# Fitting a minibinder to the helices and loops of HlyU

This site on the transcriptional activator HlyU mixes hydrophobic side chains with polar ones and exposed backbone. A binder must cover the greasy patches while compensating for the hydrogen bonds to water that buried polar groups give up. All structures and binding effects described here are computed, and none is measured.

Target sequence: MRDMQKNVQAASKLLKTMANTSRLMVLCNIVKQEHTVSELEKLIGLSQSALSQHLSRLRYEGIVEYRREGQNVYYSLKDDSVRRVLEVLYDIYCETDNE

Starting binder, 94 residues: SSQQRFNQALIRYARKRGDNDLPTSAFLAALYIAMQKSKKQTQKVVRKFGRTVRDPEERRIVREYQDELAASGGSSDSLFDLGARFLDRLAAAA

The binder's first helix meets target Thr21, Met25 and the stretch from Leu43 to Leu46. Its second lies across target Ala19 to Asn29 and reaches Tyr90 and Tyr93, while its third meets target Ile92 to Glu95. Each trial is compared with the baseline, the best design up to that point.

## Helix 2 and its surroundings

Trial 1. What do Asp19Gly, Pro23Leu and Ala26Phe do together?

Prediction: The variant is a poorer predicted binder and is set aside. Binder Ala26 originally rests against target Tyr93, while binder Asp19 and Pro23 only graze the target. Phenylalanine may crowd the tyrosine, but the variant has no reliable bound structure to show this.

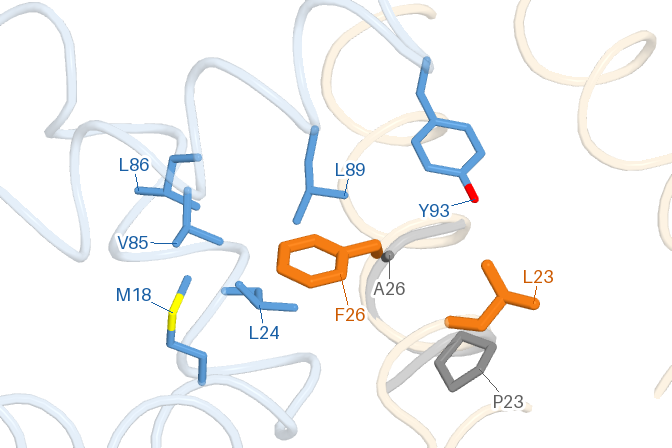
Ala26Phe and Pro23Leu near target Met18, Leu89 and Tyr93, with old side chains gray, new ones orange and target residues blue. The close-ups each come from a single predicted structure, whose polar contacts are dashed; the text follows the consensus of the predictions, so the two can differ.

Trial 2. How does the design fare with Gln3Asn, Ala14Thr and Lys37Ser?

Prediction: Predicted affinity is lower, and the binder's placement becomes uncertain. Serine is probably too short to keep Lys37's hydrogen bond to target Tyr90, and threonine adds a branch where Ala14 meets target Thr21. Binder Gln3 has no lasting contact to lose.

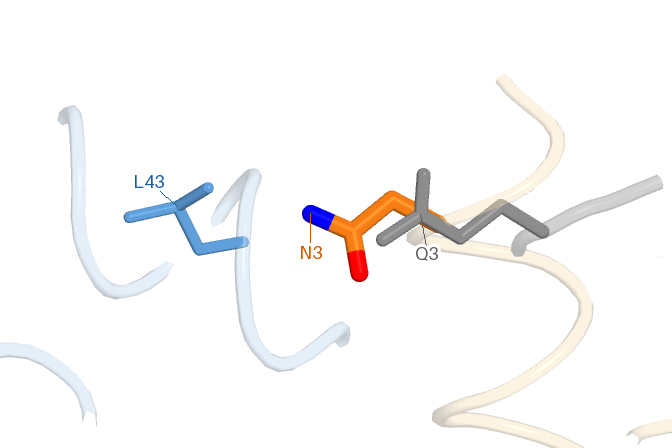
Gln3Asn beside target Leu43.

Trial 3. What follows from Ile33Leu alone?

Prediction: This is a better predicted binder and becomes the baseline. Both isomers lie against target Cys28, but leucine also reaches target Tyr90. Moving the branch one carbon farther from the backbone may improve the fit, and leucine generally suits a helix better.

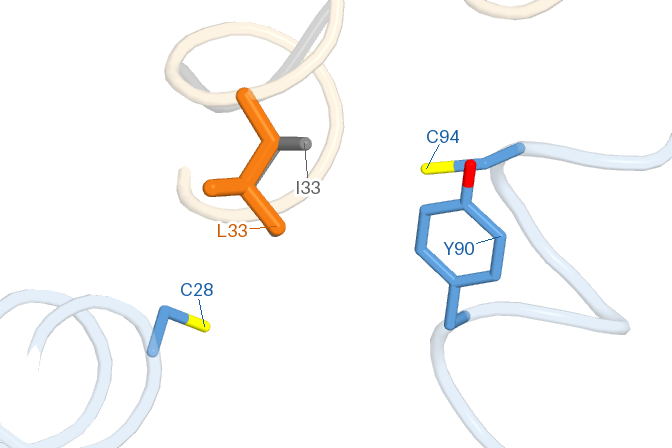
Ile33Leu with target Cys28, Tyr90 and Cys94.

Trial 4. What is the effect of Ser25Ile, Ala26Phe and Arg51Tyr?

Prediction: The variant is far inferior by the score, with no dependable binding geometry. Binder Ser25 fits against target Ala19 and Asn20 and hydrogen-bonds to target Thr21, whereas isoleucine is larger and lacks a hydroxyl. Phenylalanine may also crowd target Leu89 and Tyr93. Binder Arg51 only brushes target Glu99.

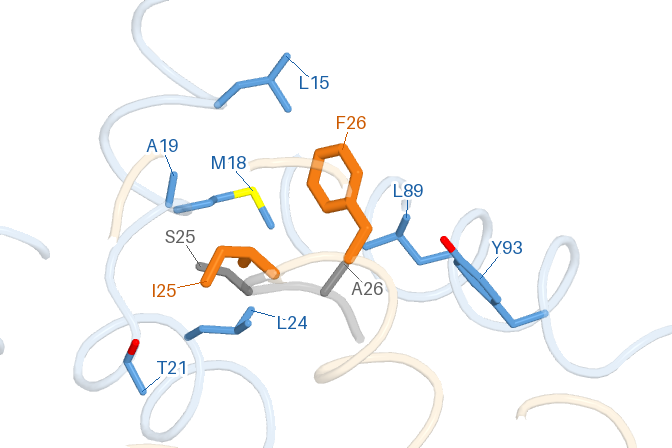
Ser25Ile and Ala26Phe among target Ala19, Thr21, Leu89 and Tyr93.

Trial 5. How do Ser25His, Ala30Ile and Gln41Tyr compare with the baseline?

Prediction: They are predicted to destabilize the complex greatly. All three enlarge side chains: Ser25 by target Ala19 to Thr21, Ala30 against target Tyr93, and Gln41 loosely beside target Cys94 and Glu95. Crowding is plausible, although no trustworthy structure emerges to locate it.

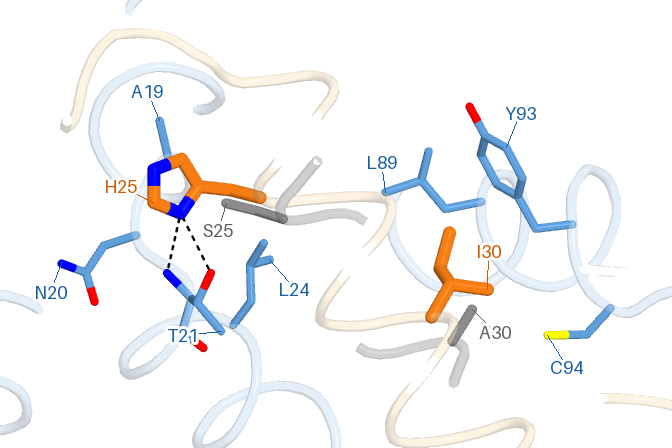
Ser25His and Ala30Ile with target Asn20, Thr21 and Tyr93.

Trial 6. What happens with Leu22Ile, Ser25Ala and Lys48Arg?

Prediction: Predicted affinity is much lower, and the binding mode is unresolved. Alanine removes the hydroxyl at binder position 25. The other replacements reshape Leu22, which touches target Leu15 and Ala19, and Lys48, which bonds to the backbone of target Ile92. Conservative replacements can be costly in combination.

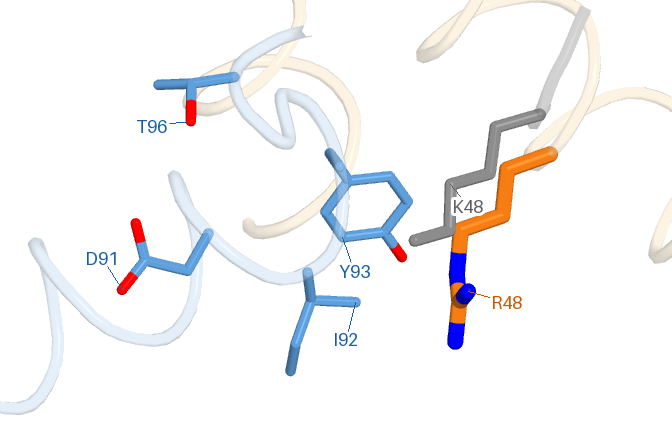
Lys48Arg near target Ile92, Tyr93 and Thr96.

## The binder loop and helix 3

Trial 7. What results from the binder replacements Asn20Asp, Asp21Thr and Lys44Ser?

Prediction: The variant is a far better predicted binder, and all three are carried forward. The replaced residues themselves gain no contacts: position 20 loses a backbone hydrogen bond to target Ala19, position 21 still only skims that residue, and position 44 draws away from target Thr96.

Some contacts elsewhere also lapse, including a bond from binder Ser25 to target Thr21. However, the unchanged binder Asp19 now presses against target Asn20 and hydrogen-bonds to the side chain and backbone of target Thr21. The altered loop may position Asp19 better, though no single replacement can take the credit.

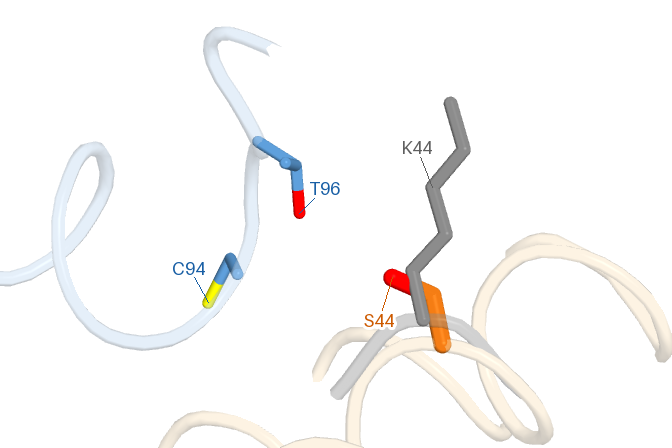
Lys44Ser beside target Cys94 and Thr96.

Trial 8. Where do Thr21Asp, Gln41Ser and Lys48Arg leave the binder?

Prediction: It is far inferior by the score. Arginine still touches target Thr96 but lacks lysine's hydrogen bonds to that residue and the Glu95 backbone. Serine loses glutamine's bond to the backbone of target Cys94. Binder Asp21 has no steady partner, and binder Asp19 lets go of target Asn20, so the cost may be spread across both regions.

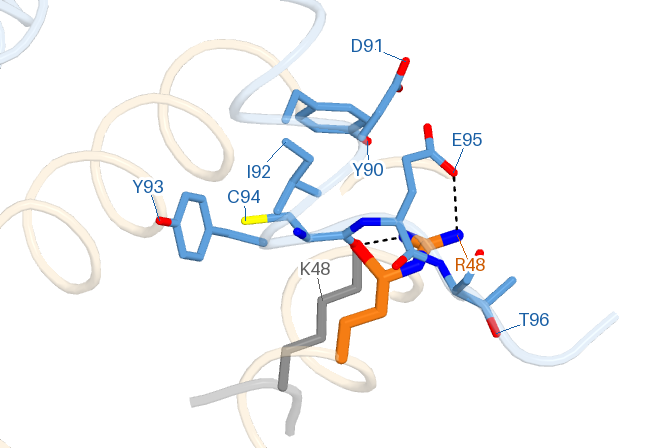
Lys48Arg with the target stretch from Tyr90 to Thr96.

## Helices 1 and 2 around target Met25 and Cys28

Trial 9. What does Leu33Ile do in this baseline?

Prediction: Predicted affinity is lower, so leucine stays. Both residues contact target Cys28, and neither holds target Tyr90 here, so direct contacts do not explain the difference. Binder Asp19 and Gln41 lose hydrogen bonds, suggesting a subtle shift in how the binder sits.

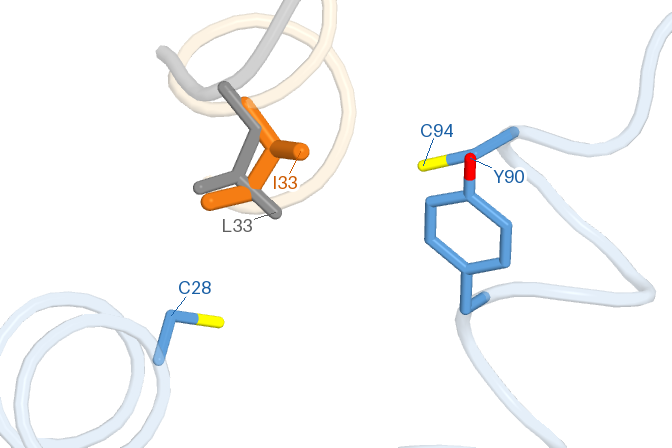
Leu33Ile near target Cys28, Tyr90 and Cys94.

Trial 10. What if Gln4Asp and Ile11Leu accompany Leu33Ile?

Prediction: The combination is superior by the score and becomes the baseline. Binder Asp4 now grazes target Lys42, perhaps adding charge attraction. Leu11 trades isoleucine's packing against target Leu46 for light contact over a wider patch. Binder Ser25 shifts a backbone hydrogen bond from target Asn20 to Met18, and binder Ser44 gains one to target Glu95. Since Leu33Ile alone is unfavorable, one or both of its companions probably outweigh it.

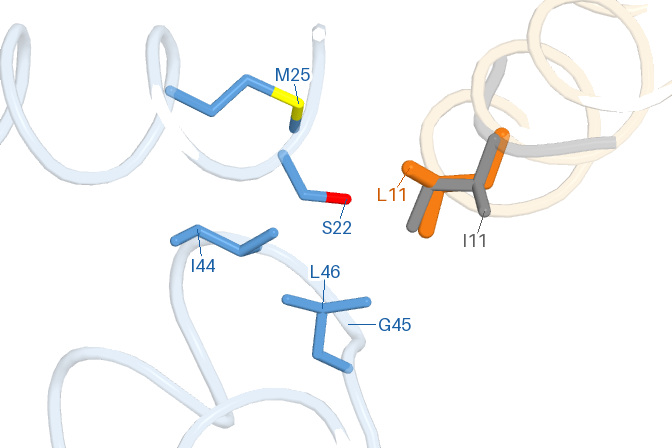
Ile11Leu among target Ser22, Met25, Ile44 and Leu46.

## Polar contacts and neighboring packing

Trial 11. How does Asp19Ser affect the design?

Prediction: It makes a poorer predicted binder. Aspartate hydrogen-bonds to target Asn20 and Thr21, while serine makes only glancing contact. These target residues lie at the start of a helix, where free backbone NH groups welcome a carboxylate. This isolated replacement suggests that aspartate's reach, charge or both matter.

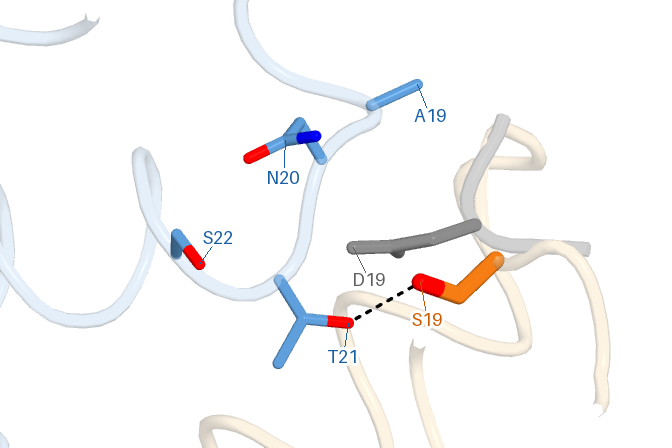
Asp19Ser beside target Ala19 to Ser22.

Trial 12. What comes of Asp20Ile, Tyr32Met and Gln41Asn?

Prediction: Predicted affinity is far lower, and the binder cannot be placed reliably. Binder Tyr32 lies on target Met25 and hydrogen-bonds to target Asn29 and the Leu43 backbone. Methionine keeps hydrophobic character but cannot replace the hydroxyl. That is a likely cost, since binder Asp20 and Gln41 scarcely touch the target, although a change in loop shape could contribute.

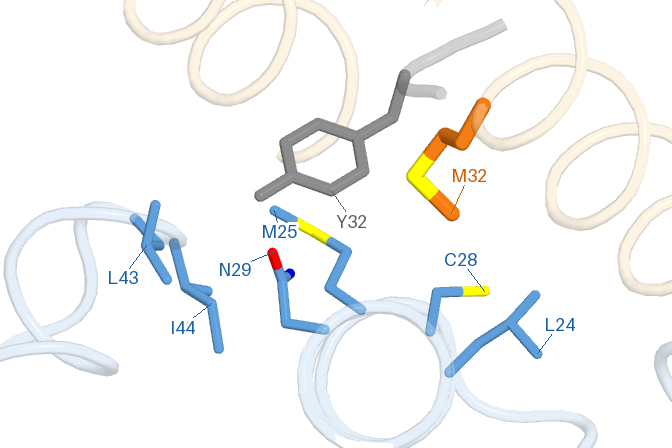
Tyr32Met with target Met25, Asn29 and Leu43.

Trial 13. How does the complex respond to Leu10Lys, Leu22Pro and Tyr32Asn?

Prediction: The set is predicted to destabilize it severely, leaving no well-defined arrangement. Binder Leu10 and Tyr32 both cover target Met25, a job poorly suited to charged lysine and short, polar asparagine. Proline may also distort the backbone where Leu22 meets target Met18 and Ala19.

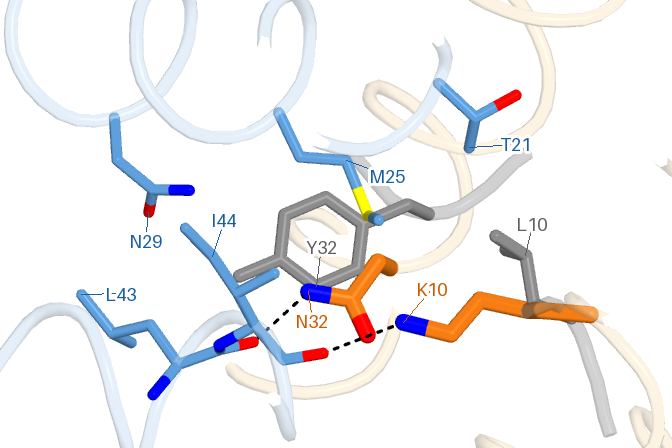
Tyr32Asn and Leu10Lys around target Met25, Asn29 and Ile44.

Trial 14. How does a binder with Thr21Leu, Ser25Tyr and Ala30Val rank?

Prediction: It is far inferior by the score, and its own contacts are uncertain. In the baseline, binder Ser25 bonds to the backbone of target Met18, and Ala30 sits against target Tyr93. Neither space seems likely to accept more bulk. Binder Thr21 makes little contact but may influence the loop.

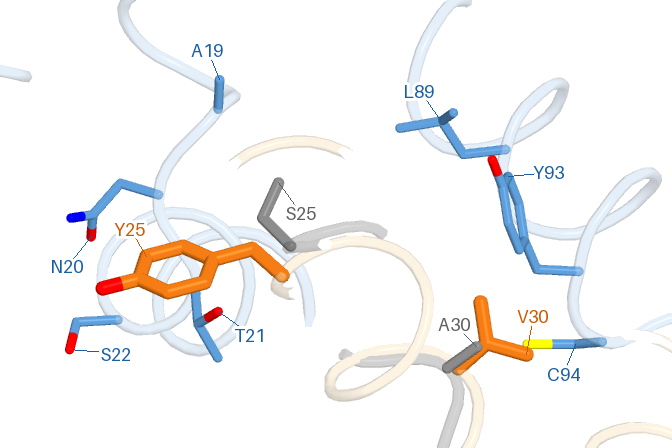
Ser25Tyr and Ala30Val, laid onto the baseline's pose, near target Asn20, Thr21 and Tyr93.

Trial 15. What do Asp19Asn, Lys40Thr and Val45Phe bring?

Prediction: The result is a much poorer predicted binder with no settled position on the target. Asparagine removes the charge facing target Asn20 and Thr21, and phenylalanine may overfill the space where Val45 meets target Cys94. Binder Lys40 only skirts target Thr96. Their separate effects are unknown.

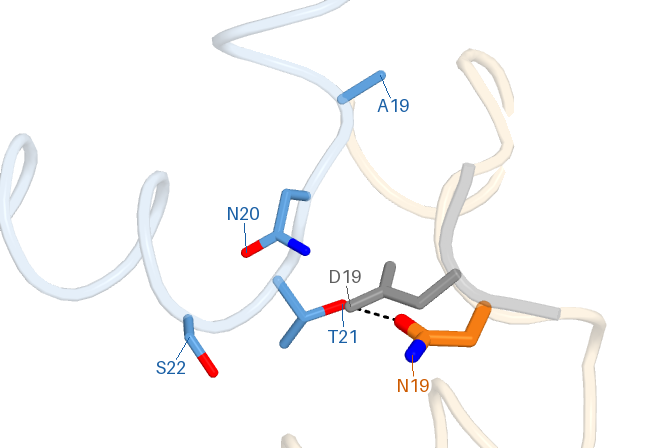
Asp19Asn near target Asn20, Thr21 and Ser22.

Trial 16. What is expected from Asn7Ile, Asp20Asn and Lys37Gln?

Prediction: Predicted affinity is sharply lower, with no convincing bound model. Isoleucine's side chain cannot reproduce Asn7's hydrogen bonds to the backbone of target Leu43 and Ile44, and glutamine may miss Lys37's partner, target Tyr90. Asp20Asn also undoes part of the loop change from trial 7.

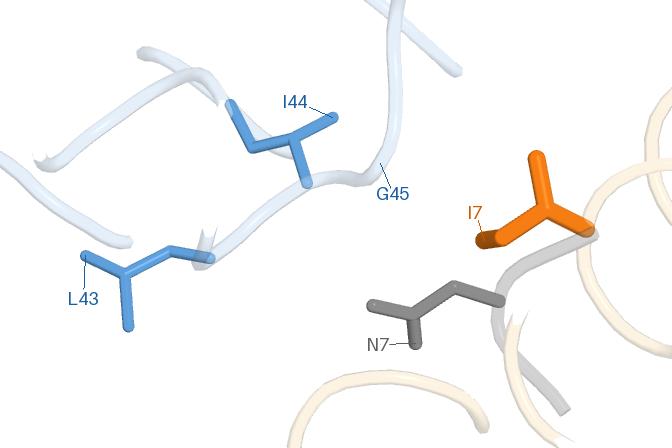
Asn7Ile beside target Leu43, Ile44 and Gly45.

Trial 17. How do Asp19His, Ala29Leu and Lys48Met fare?

Prediction: They are predicted to destabilize the complex greatly, and its geometry is unclear. Histidine replaces the carboxylate at target Asn20 and Thr21, leucine adds bulk against target Leu24, and methionine cannot donate lysine's hydrogen bonds to the backbone of target Ile92 and Glu95. Any of these could contribute.

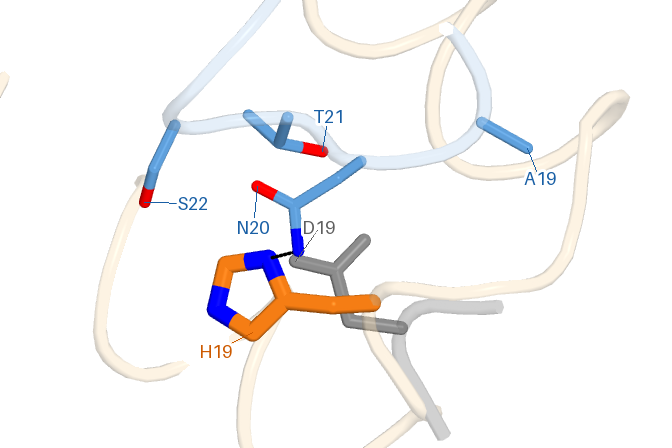
Asp19His with target Ala19 to Ser22.

## The whole interface

The best design is that of trial 10, a far better predicted binder than the start. It carries Gln4Asp, Ile11Leu, Asn20Asp, Asp21Thr and Lys44Ser.

Its sequence: SSQDRFNQALLRYARKRGDDTLPTSAFLAALYIAMQKSKKQTQSVVRKFGRTVRDPEERRIVREYQDELAASGGSSDSLFDLGARFLDRLAAAA

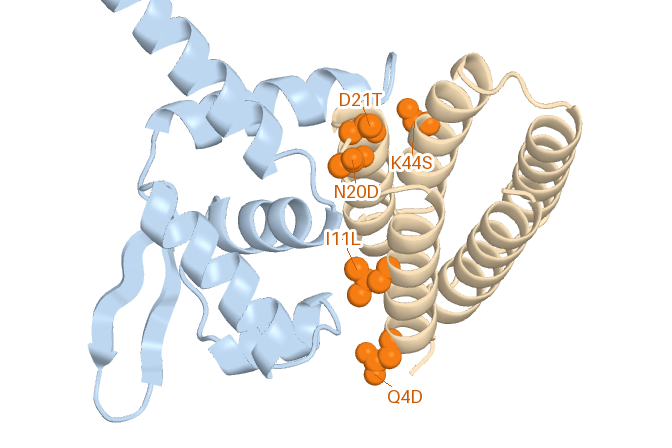
The final complex, with the target pale blue, the binder pale orange and side chains that differ from the start as orange spheres.

The predictions favor close packing surrounded by polar groups, many of which bond to the target's backbone. On the binder, Leu10 and Tyr32 cover target Met25, Leu22 meets target Met18 and Ala19, and Val45 meets target Cys94. Binder position 33 suits an aliphatic residue against target Cys28, with leucine preferred in isolated comparisons even though the best design has isoleucine.

Among the polar positions, the most direct evidence supports binder Asp19 facing target Asn20 and Thr21. Grouped replacements suggest keeping its loop neighbors Asp20 and Thr21, the Asn7 amide and Tyr32 hydroxyl near target Leu43, Lys37 at target Tyr90, and Lys48 at the backbone of target Ile92 and Glu95. They also favor small residues along helix 2, at Ser25, Ala26, Ala29 and Ala30. The changes to avoid, by these predictions, are adding bulk to that face and removing the hydrogen-bonding groups around it.